# Redesigning a minibinder for lipoate–protein ligase

The target is lipoate–protein ligase from Pseudomonadota.

Target sequence: MPEILITEKPPGGKLFRVKLRLEGGRIARLRVEGDFFIHPEEALEAIEAVFLGGPATKRAVGEMLDSAVQSHPAQWFGITPDDLKAAIEKGIQEAGHGE

Starting binder sequence: GYEFDINKYGAEKVLEEVKKIADKTNELMIEVPYKKGSDDYYIYLTSIPDNPKTDPPEFFVDIIKNGKMTEYPFDEKQDAFNKFKDFIRSIAQ

The predicted pose of the binder on its target:
């Protein structure tokens, strides 16, 4: 049951990591860690939770993240929702290619 | 997290301060920028998870040279620190 780790540093932003586990084409675990800040902190937890059990596809990830960001207003420092989306999509793509 | 600029402090002073932090905690988020001629470096010594009560930590050295990242994972903090140190010394003399 391998976990996928994506590490990114956006230009002008902060280093962050997405830790992703997929099971049966669905997201079984997602954690976002790094030198960024999201206020209130509960918003990050809610955003991480929105993906659980969801389809591991680029389209579904975009829709789930956009919905979670809209539902949980927050200030983002160091990374943006688009940075997070791109990192998750990269992790899903790497899992699909397995090599 | 902690930032230590090699151009401002020199490599050995940066390594000394980083070692003091690493000796005190497994929760690491250390960023070292360094401009060497036309090359831009960011060297990181980090850990995840940052909650030692739930999972054993894993340690990383990340090297970004001119926007290109290479990541080295380690099970042991000392091995990560040694890689971090050896790389910084190799580029900063």
């Amino acid at each position: 049951m391998p976990e996928i780790l994506i590490t990114e540093k956006p230009p002008g932003g902060k280093l962050f990591r997405v830790k992703l586990r997929l099971e049966g084409g669905r997201i079984a675990r997602l954690r976002v860690e790094g030198d960024f800040f999201i206020h209130p902190e509960e918003a990050l937890e809610a955003i991480e939770a929105v993906f659980l059990g969801g389809p591991a596809t680029k389209r579904a990830v975009g829709e789930m993240l956009d919905s979670a960001v809209q539902s949980h207003p927050a200030q983002w420092f160091g990374i943006t929702p688009d940075d997070l989306k791109a990192a998750i999509e990269k992790g899903i793509q790497e899992a699909g290619h397995g090599e | 997290g902690y930032e230590f600029d090699i151009n401002k402090y020199g490599a050995e002073k940066v390594l000394e301060e980083v070692k003091k932090i690493a000796d005190k905690t497994n929760e690491l988020m250390i960023e070292v920028p360094y401009k060497k001629g036309s090359d831009d470096y960011y060297i990181y010594l980090t850990s995840i998870p940052d909650n030692p009560k739930t999972d054993p930590p894993e340690f990383f050295v990340d090297i970004i040279k001119n926007g290109k990242m290479t990541e080295y994972p380690f099970d042991e903090k000392q091995d990560a620190f040694n890689k971090f140190k050896d790389f910084i010394r190799s580029i900063a003399q």

All structures and binding effects here are computed predictions, so experiments might show something different.

## 1. T46M/P49R

Does T46M/P49R improve this binder's affinity for the target?

Prediction: No, affinity drops sharply.

Binder T46, on strand 3, hydrogen-bonds to target R17, while P49, in the following loop, grazes target E33. The mutant cannot be placed reliably on the target. Losing the threonine hydroxyl is a plausible cause, though the loop replacement may also matter. The starting design remains the parent, meaning the best design so far, from which each mutant is made.

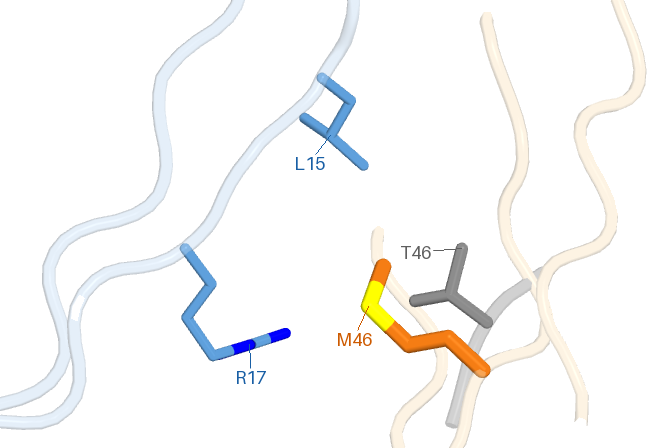
T46M beside target L15 and R17, with the old side chain in gray, the new one in orange and target residues in blue. Dashes in these pictures mark polar contacts in a single prediction; the discussion ignores those that don't recur across predictions.

## 2. E31L/Y44K/D62E

Does E31L/Y44K/D62E improve binding, or is it a liability?

Prediction: It's a serious liability.

In the parent, E31 brushes target K9 and K14, Y44 rests against target K9 and L15, and D62 forms a salt bridge with target R17. No dependable complex emerges for the mutant. Putting a lysine next to the target's own lysine could create repulsion, but the three replacements cannot be separated.

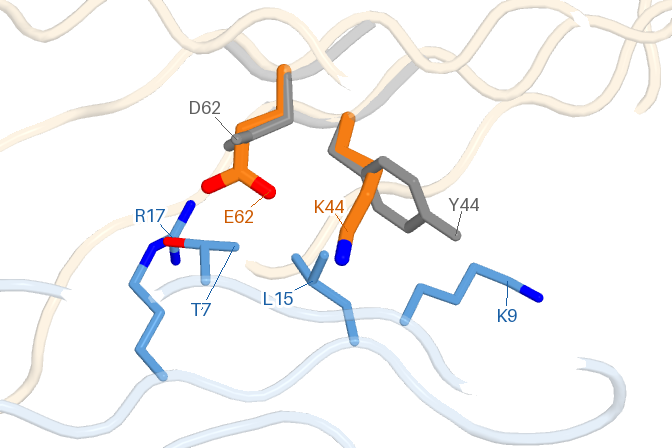
Y44K/D62E near target T7, K9, L15 and R17, with the mutant overlaid on the parent's pose.

## 3. M29F/E31F/E71A

What does M29F/E31F/E71A do to affinity for the target?

Prediction: It reduces it greatly.

Binder M29 lies against target G34 and D35, E31 makes only glancing contact, and E71 both hydrogen-bonds to target T7 and pairs with target R17. Alanine can make neither polar interaction, and two phenylalanines may fit poorly on strand 2. With the mutant's placement uncertain, both explanations remain inferences.

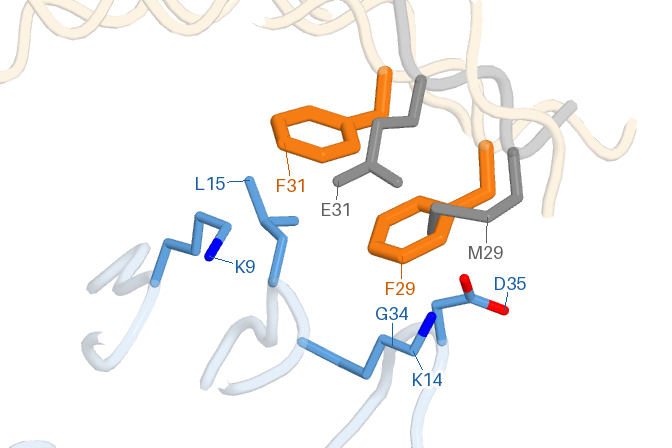
M29F/E31F beside target K9, K14, G34 and D35.

## 4. M29R/T46H

Does M29R/T46H give better affinity than the parent has?

Prediction: No, much poorer affinity.

An arginine replacing binder M29 could in principle pair with nearby target D35, yet the mutant finds no convincing binding position. Histidine is also bulkier than threonine and may be unable to reproduce the hydrogen bond from binder T46 to target R17.

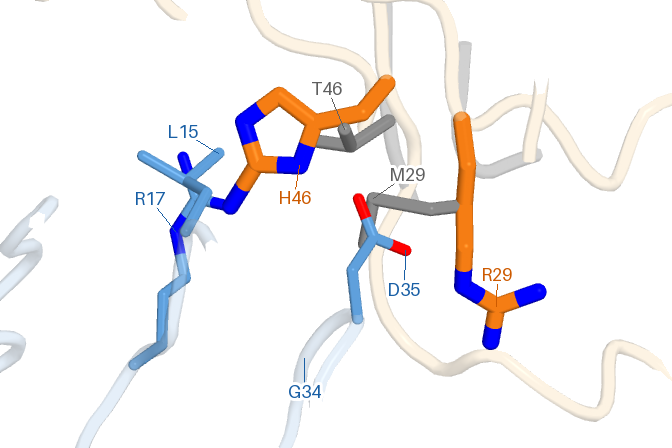
M29R/T46H near target L15, R17, G34 and D35.

## 5. N51D

Does N51D improve or worsen binding to the target?

Prediction: It improves it.

Binder N51 sits in the loop after strand 3, without a consistent partner. The new aspartate just reaches target R29. A negative charge near that arginine may help, although so light a contact does not fully explain the gain. N51D is carried forward.

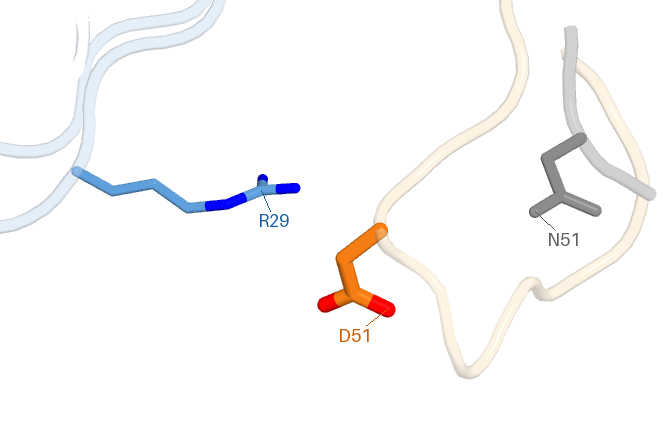
N51D near target R29, with the previous binder overlaid on the new pose.

## 6. Y44S/M69L

Does affinity improve with Y44S/M69L?

Prediction: No, it falls steeply.

Binder Y44 covers target K9 and L15, and M69, on strand 5, lies along target T7 and E8. Serine offers far less surface than tyrosine, while branched leucine is less adaptable than methionine. Either could spoil the fit, but the modelled complex is too uncertain to show which.

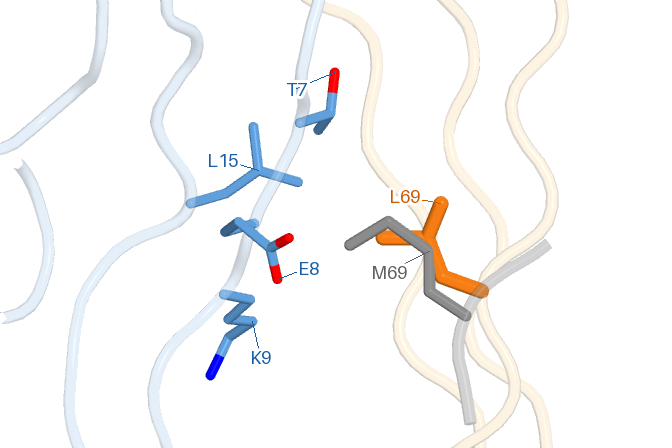
M69L with target T7, E8, K9 and L15.

## 7. D50W

Is D50W a help to binding, or a liability?

Prediction: Neither; it's about neutral.

In the current parent, loop residue D50 forms a salt bridge with target K19 but also sits near the negative charge of target E3. The tryptophan makes no lasting contact. Removing an attraction and a repulsion together may roughly cancel out. The parent keeps D50.

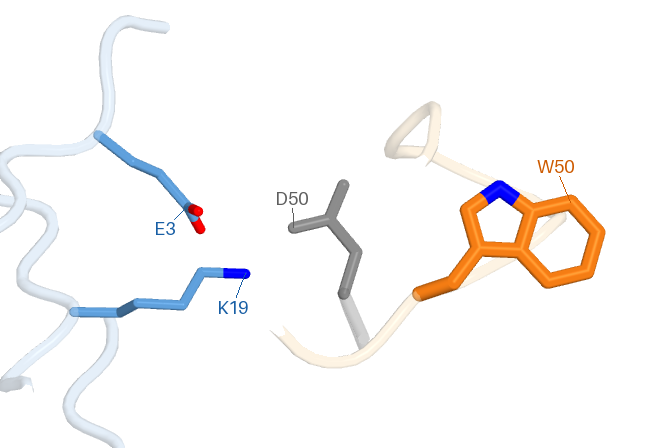
D50W near target E3 and K19.

## 8. D62R/E71Y

What happens to affinity with D62R/E71Y?

Prediction: It is much reduced.

Binder D62 and E71, on strands 4 and 5, both form salt bridges with target R17, and E71 also hydrogen-bonds to target T7. The mutant removes both acids and puts a positive charge where one faced the arginine. That probably explains why it has no well-defined place on the target.

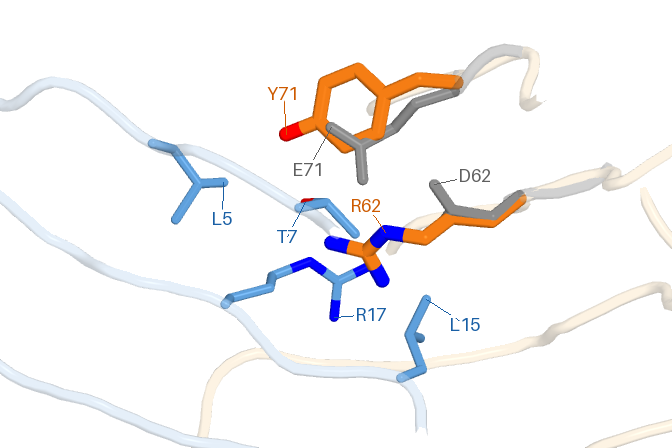
D62R/E71Y near target L5, T7, L15 and R17, with the mutant superimposed on the parent's pose.

## 9. I48F/D50E

Does I48F/D50E bind more tightly than the parent?

Prediction: Yes, more tightly.

Binder I48 touches target L5 and R17, whereas the new phenylalanine lies against target E33 and G34. At binder position 50, the longer glutamate trades target K19 for a salt bridge and close contact with target R31, although it also approaches the acidic E33.

Elsewhere, binder E58 picks up target K19 while nearing target E3, binder D62 meets target L15, and binder M29 loses target G34. The gain may reflect this broader rearrangement. Both replacements join the parent.

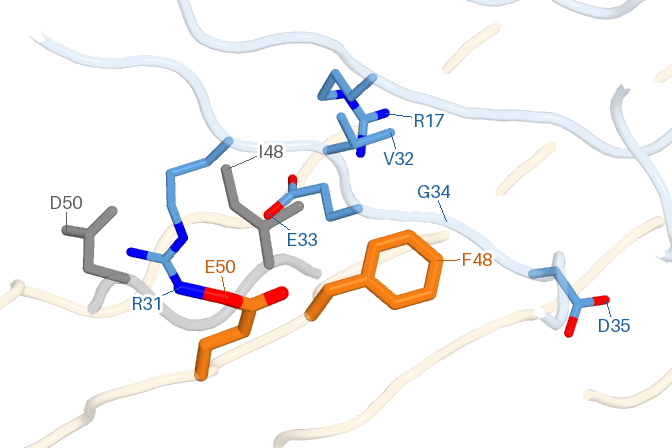
I48F/D50E beside target R17, R31, E33 and G34, with the previous binder overlaid on the new pose.

## 10. P49S/E50W

Does P49S/E50W strengthen or weaken binding?

Prediction: It strengthens it.

Binder P49 has no regular partner, but S49 makes a backbone hydrogen bond to target R31. W50 gives up the glutamate's salt bridge, forms its own backbone hydrogen bond to that arginine, and spreads across target E3, K19, L20, R21, R29, L30 and R31. Long charged side chains have hydrocarbon stems, which suit a broad aromatic ring. Binder F48 shifts from target G34 to K19 and R31, and binder M29 regains target G34.

The same tryptophan finds no foothold in mutant 7, so it probably depends on F48, the removal of proline, or both. This mutant becomes the parent.

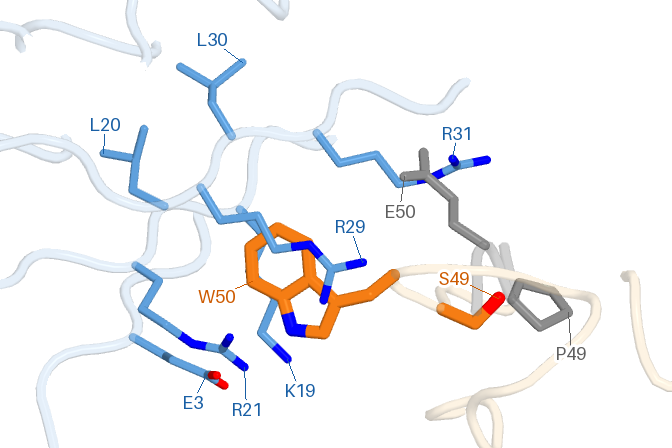
P49S/E50W among target E3, K19, R21, R29 and R31, with the previous binder overlaid on the new pose.

## 11. Y42D/P57F/D62T

Does Y42D/P57F/D62T raise the binder's affinity?

Prediction: Yes, affinity improves.

Binder position 42 only skims target K9 before and after, and position 57 has no stable contact either way. T62 gives up the aspartate's salt bridge and stays just within reach of target R17. These contacts don't explain the gain, though they suggest that this bridge is dispensable here. All three replacements are kept.

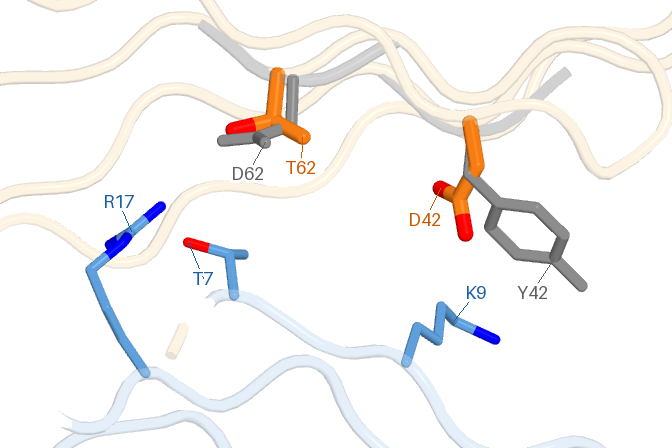
Y42D/D62T near target T7, K9 and R17.

## 12. E31P/D55Y/E58R

Does E31P/D55Y/E58R benefit binding, or is it a liability?

Prediction: It's a major liability.

Binder Y55 makes a hydrogen bond to target R29 where D55 has a salt bridge. Reversing the charge of binder E58 loses its bridge to target K19, and binder W50 slips off target R21. P31 removes an acid near target D35, but proline can distort a strand. The lost charge pairs are likely contributors.

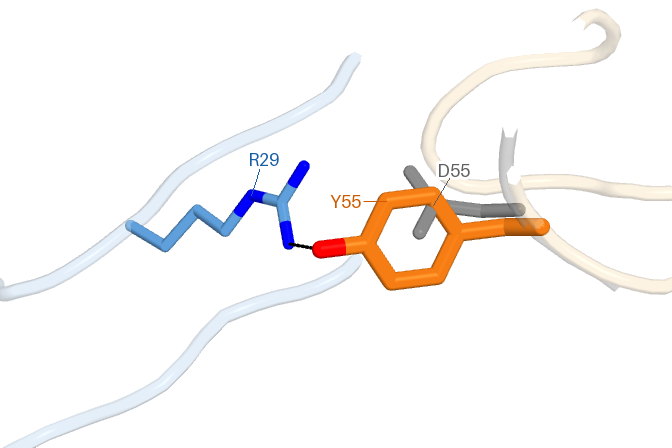
D55Y beside target R29.

## 13. M29K/W50D/P52Y

What does M29K/W50D/P52Y do to affinity?

Prediction: It lowers it substantially.

Binder K29 stays against target D35 and hydrogen-bonds to the backbone of target G34, while Y52 loses proline's faint contact with target R31 and E33. Binder D50 pairs with target K19 and makes a backbone hydrogen bond to target R31, but sits near target E3. These polar contacts seem a poor substitute for tryptophan's broad coverage. The bridge from binder D55 to target R29 also disappears.

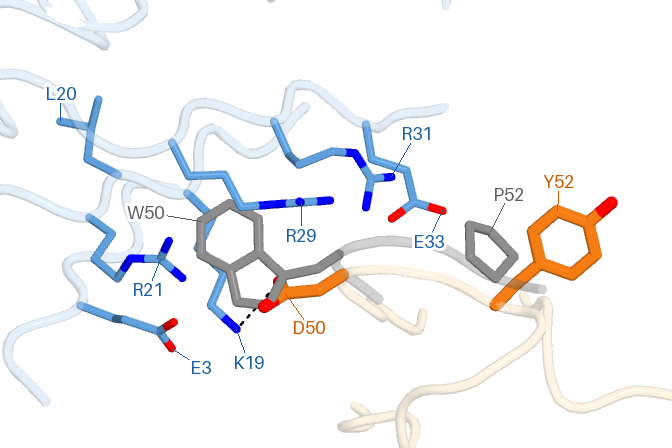
W50D/P52Y near target E3, K19, R29, R31 and E33.

## 14. T46K/D51W

Does T46K/D51W offer better affinity than the parent?

Prediction: No, far poorer affinity.

Binder D51 has no persistent contact in this parent, whereas T46 still hydrogen-bonds to target R17. Lysine would replace that bond with a positive charge beside the arginine. This makes T46K the likelier cause, though there is no trustworthy bound structure to check.

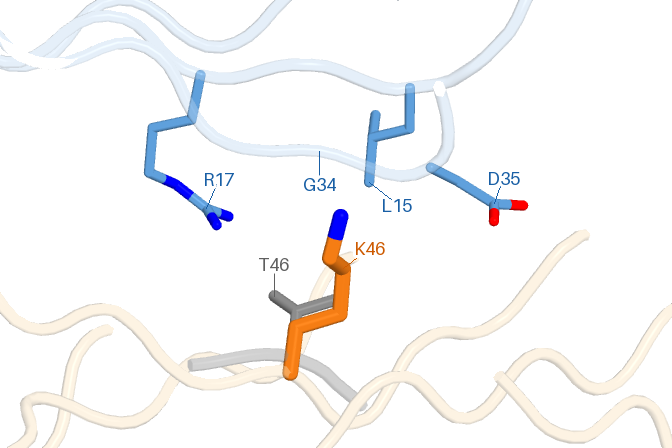
T46K beside target L15, R17, G34 and D35.

## 15. Y44N

Does Y44N improve or worsen binding to the target?

Prediction: Neither; it looks neutral.

The smaller asparagine keeps tyrosine's contact with target L15 but loses target K9. Binder E31 and D42 now form salt bridges with that lysine, and binder T62 meets target L15, which may compensate for the missing ring. The parent retains Y44.

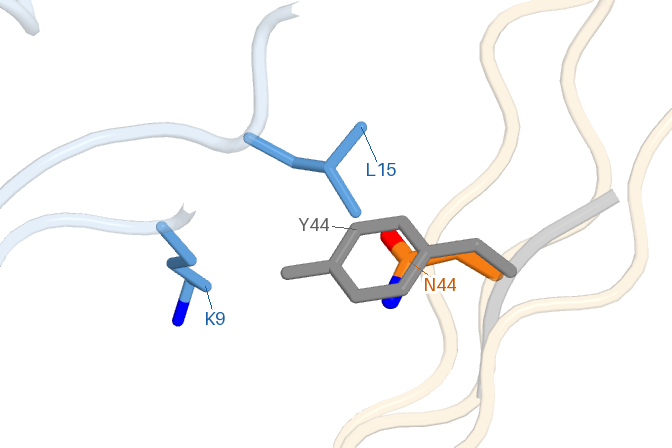
Y44N beside target K9 and L15.

## 16. E31D/T46V/E71Y

Is affinity improved by E31D/T46V/E71Y?

Prediction: No, it drops a long way.

E31D keeps an acid at a binder position near target D35. Valine matches the shape of binder T46 but lacks its hydroxyl, and tyrosine lacks the charge of binder E71, which engages target T7 and R17. The mutant's binding position is unresolved, plausibly because target R17 loses both polar partners.

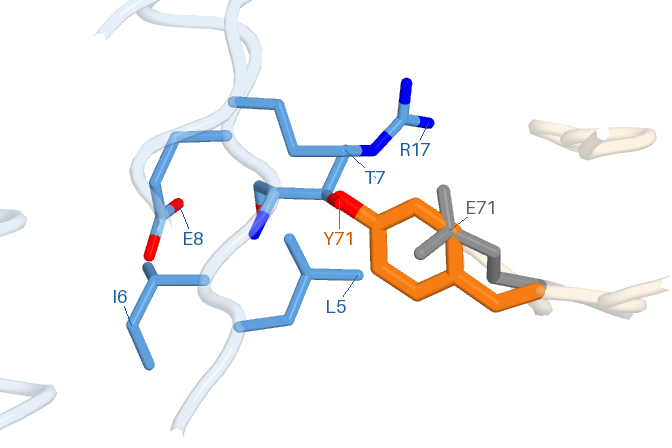
E71Y near target L5, T7, E8 and R17, with the mutant overlaid on the parent's pose.

## 17. F48Y/E71D

Does F48Y/E71D help binding, or hinder it?

Prediction: It hinders it.

Binder Y48 keeps phenylalanine's contacts with target R17, K19, R31 and E33, adding a hydrogen bond to the backbone of target R31. Binder D71 preserves the links to target T7 and R17. The contacts therefore don't account for the loss. Burying a hydroxyl or shortening the acid might carry a cost.

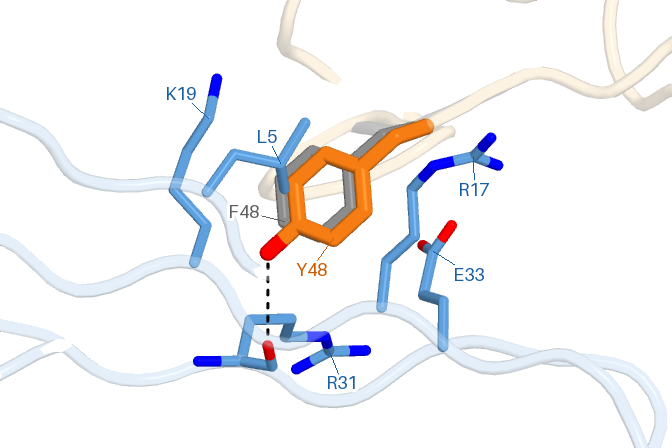
F48Y among target R17, K19, R31 and E33.

## 18. E31M/I64K

Does E31M/I64K have higher affinity than the parent?

Prediction: No, lower affinity.

Binder M31 removes a negative charge near target D35 but finds no partner. Binder I64 rests against target K9, so a lysine there brings two positive charges together. Binder Y44 also loses touch with target K9. Repulsion may outweigh any relief from removing the acid.

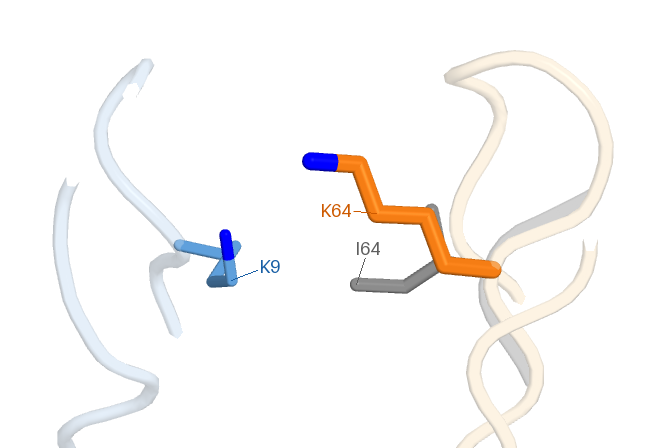
I64K beside target K9.

## 19. Y44L/F60V

Does Y44L/F60V improve or worsen binding?

Prediction: It worsens it considerably.

Binder L44 keeps target L15 but loses K9, and binder V60 keeps target R17 but loses L5. Binder E31 and D42 pair with target K9, and binder P52 settles against target R31. Y44N causes similar changes around the lysine with little predicted effect, so suspicion falls on F60V, although it is not tested alone.

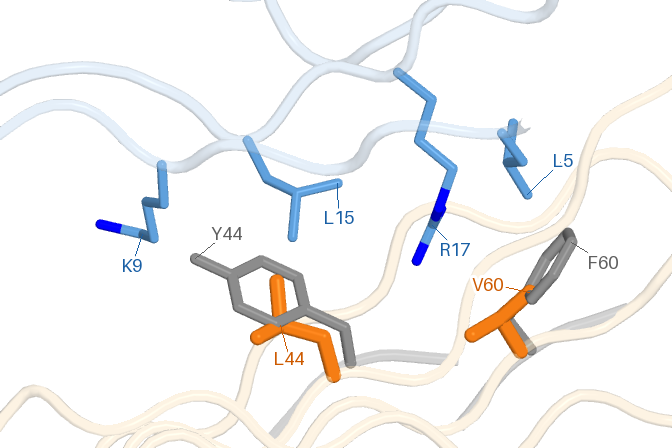
Y44L/F60V near target L5, K9, L15 and R17.

## The resulting design

Mutant 11 is the best overall, with much stronger predicted binding than the starting design. It carries Y42D/I48F/P49S/D50W/N51D/P57F/D62T.

Final binder sequence: GYEFDINKYGAEKVLEEVKKIADKTNELMIEVPYKKGSDDYDIYLTSFSWDPKTDPFEFFVTIIKNGKMTEYPFDEKQDAFNKFKDFIRSIAQ

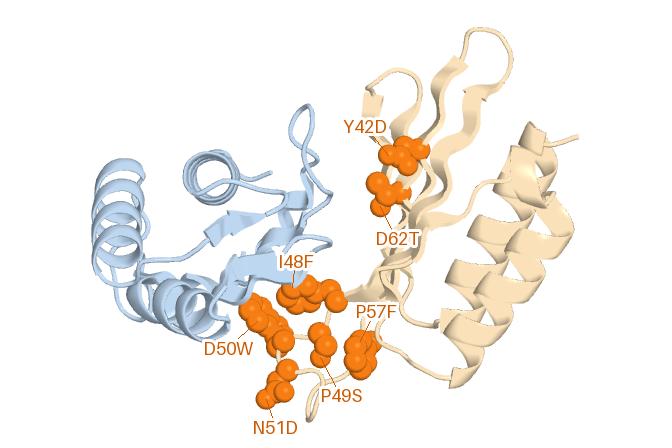
The whole final complex, with the target in pale blue, the binder in pale orange and side chains that differ from the start as orange spheres.

## What this target wants from a binder

The predictions favor aromatic side chains laid across the target's strands: binder F48 over target R17, K19, R31 and E33, binder W50 over the patch around target K19 and R31, and binder F60 against target L5 and R17. The tryptophan engages when accompanied by F48 and S49, the latter adding a backbone hydrogen bond.

They also favor polar partners for the target's positive charges. Binder T46 offers a small hydroxyl side chain and E71 an acid to target R17, while the acids D55 and E58 pair with target R29 and K19. Nonpolar M29, I64 and M69 complete the binder's surface. Binder position 44 accepts tyrosine or asparagine, and position 62 need not stay acidic.

The predictions argue against positive charges facing target K9, R17 or K19, against shrinking binder W50 or F60, and against replacing binder T46 or E71. These warnings come from combined replacements, so the blame on any single position remains an inference.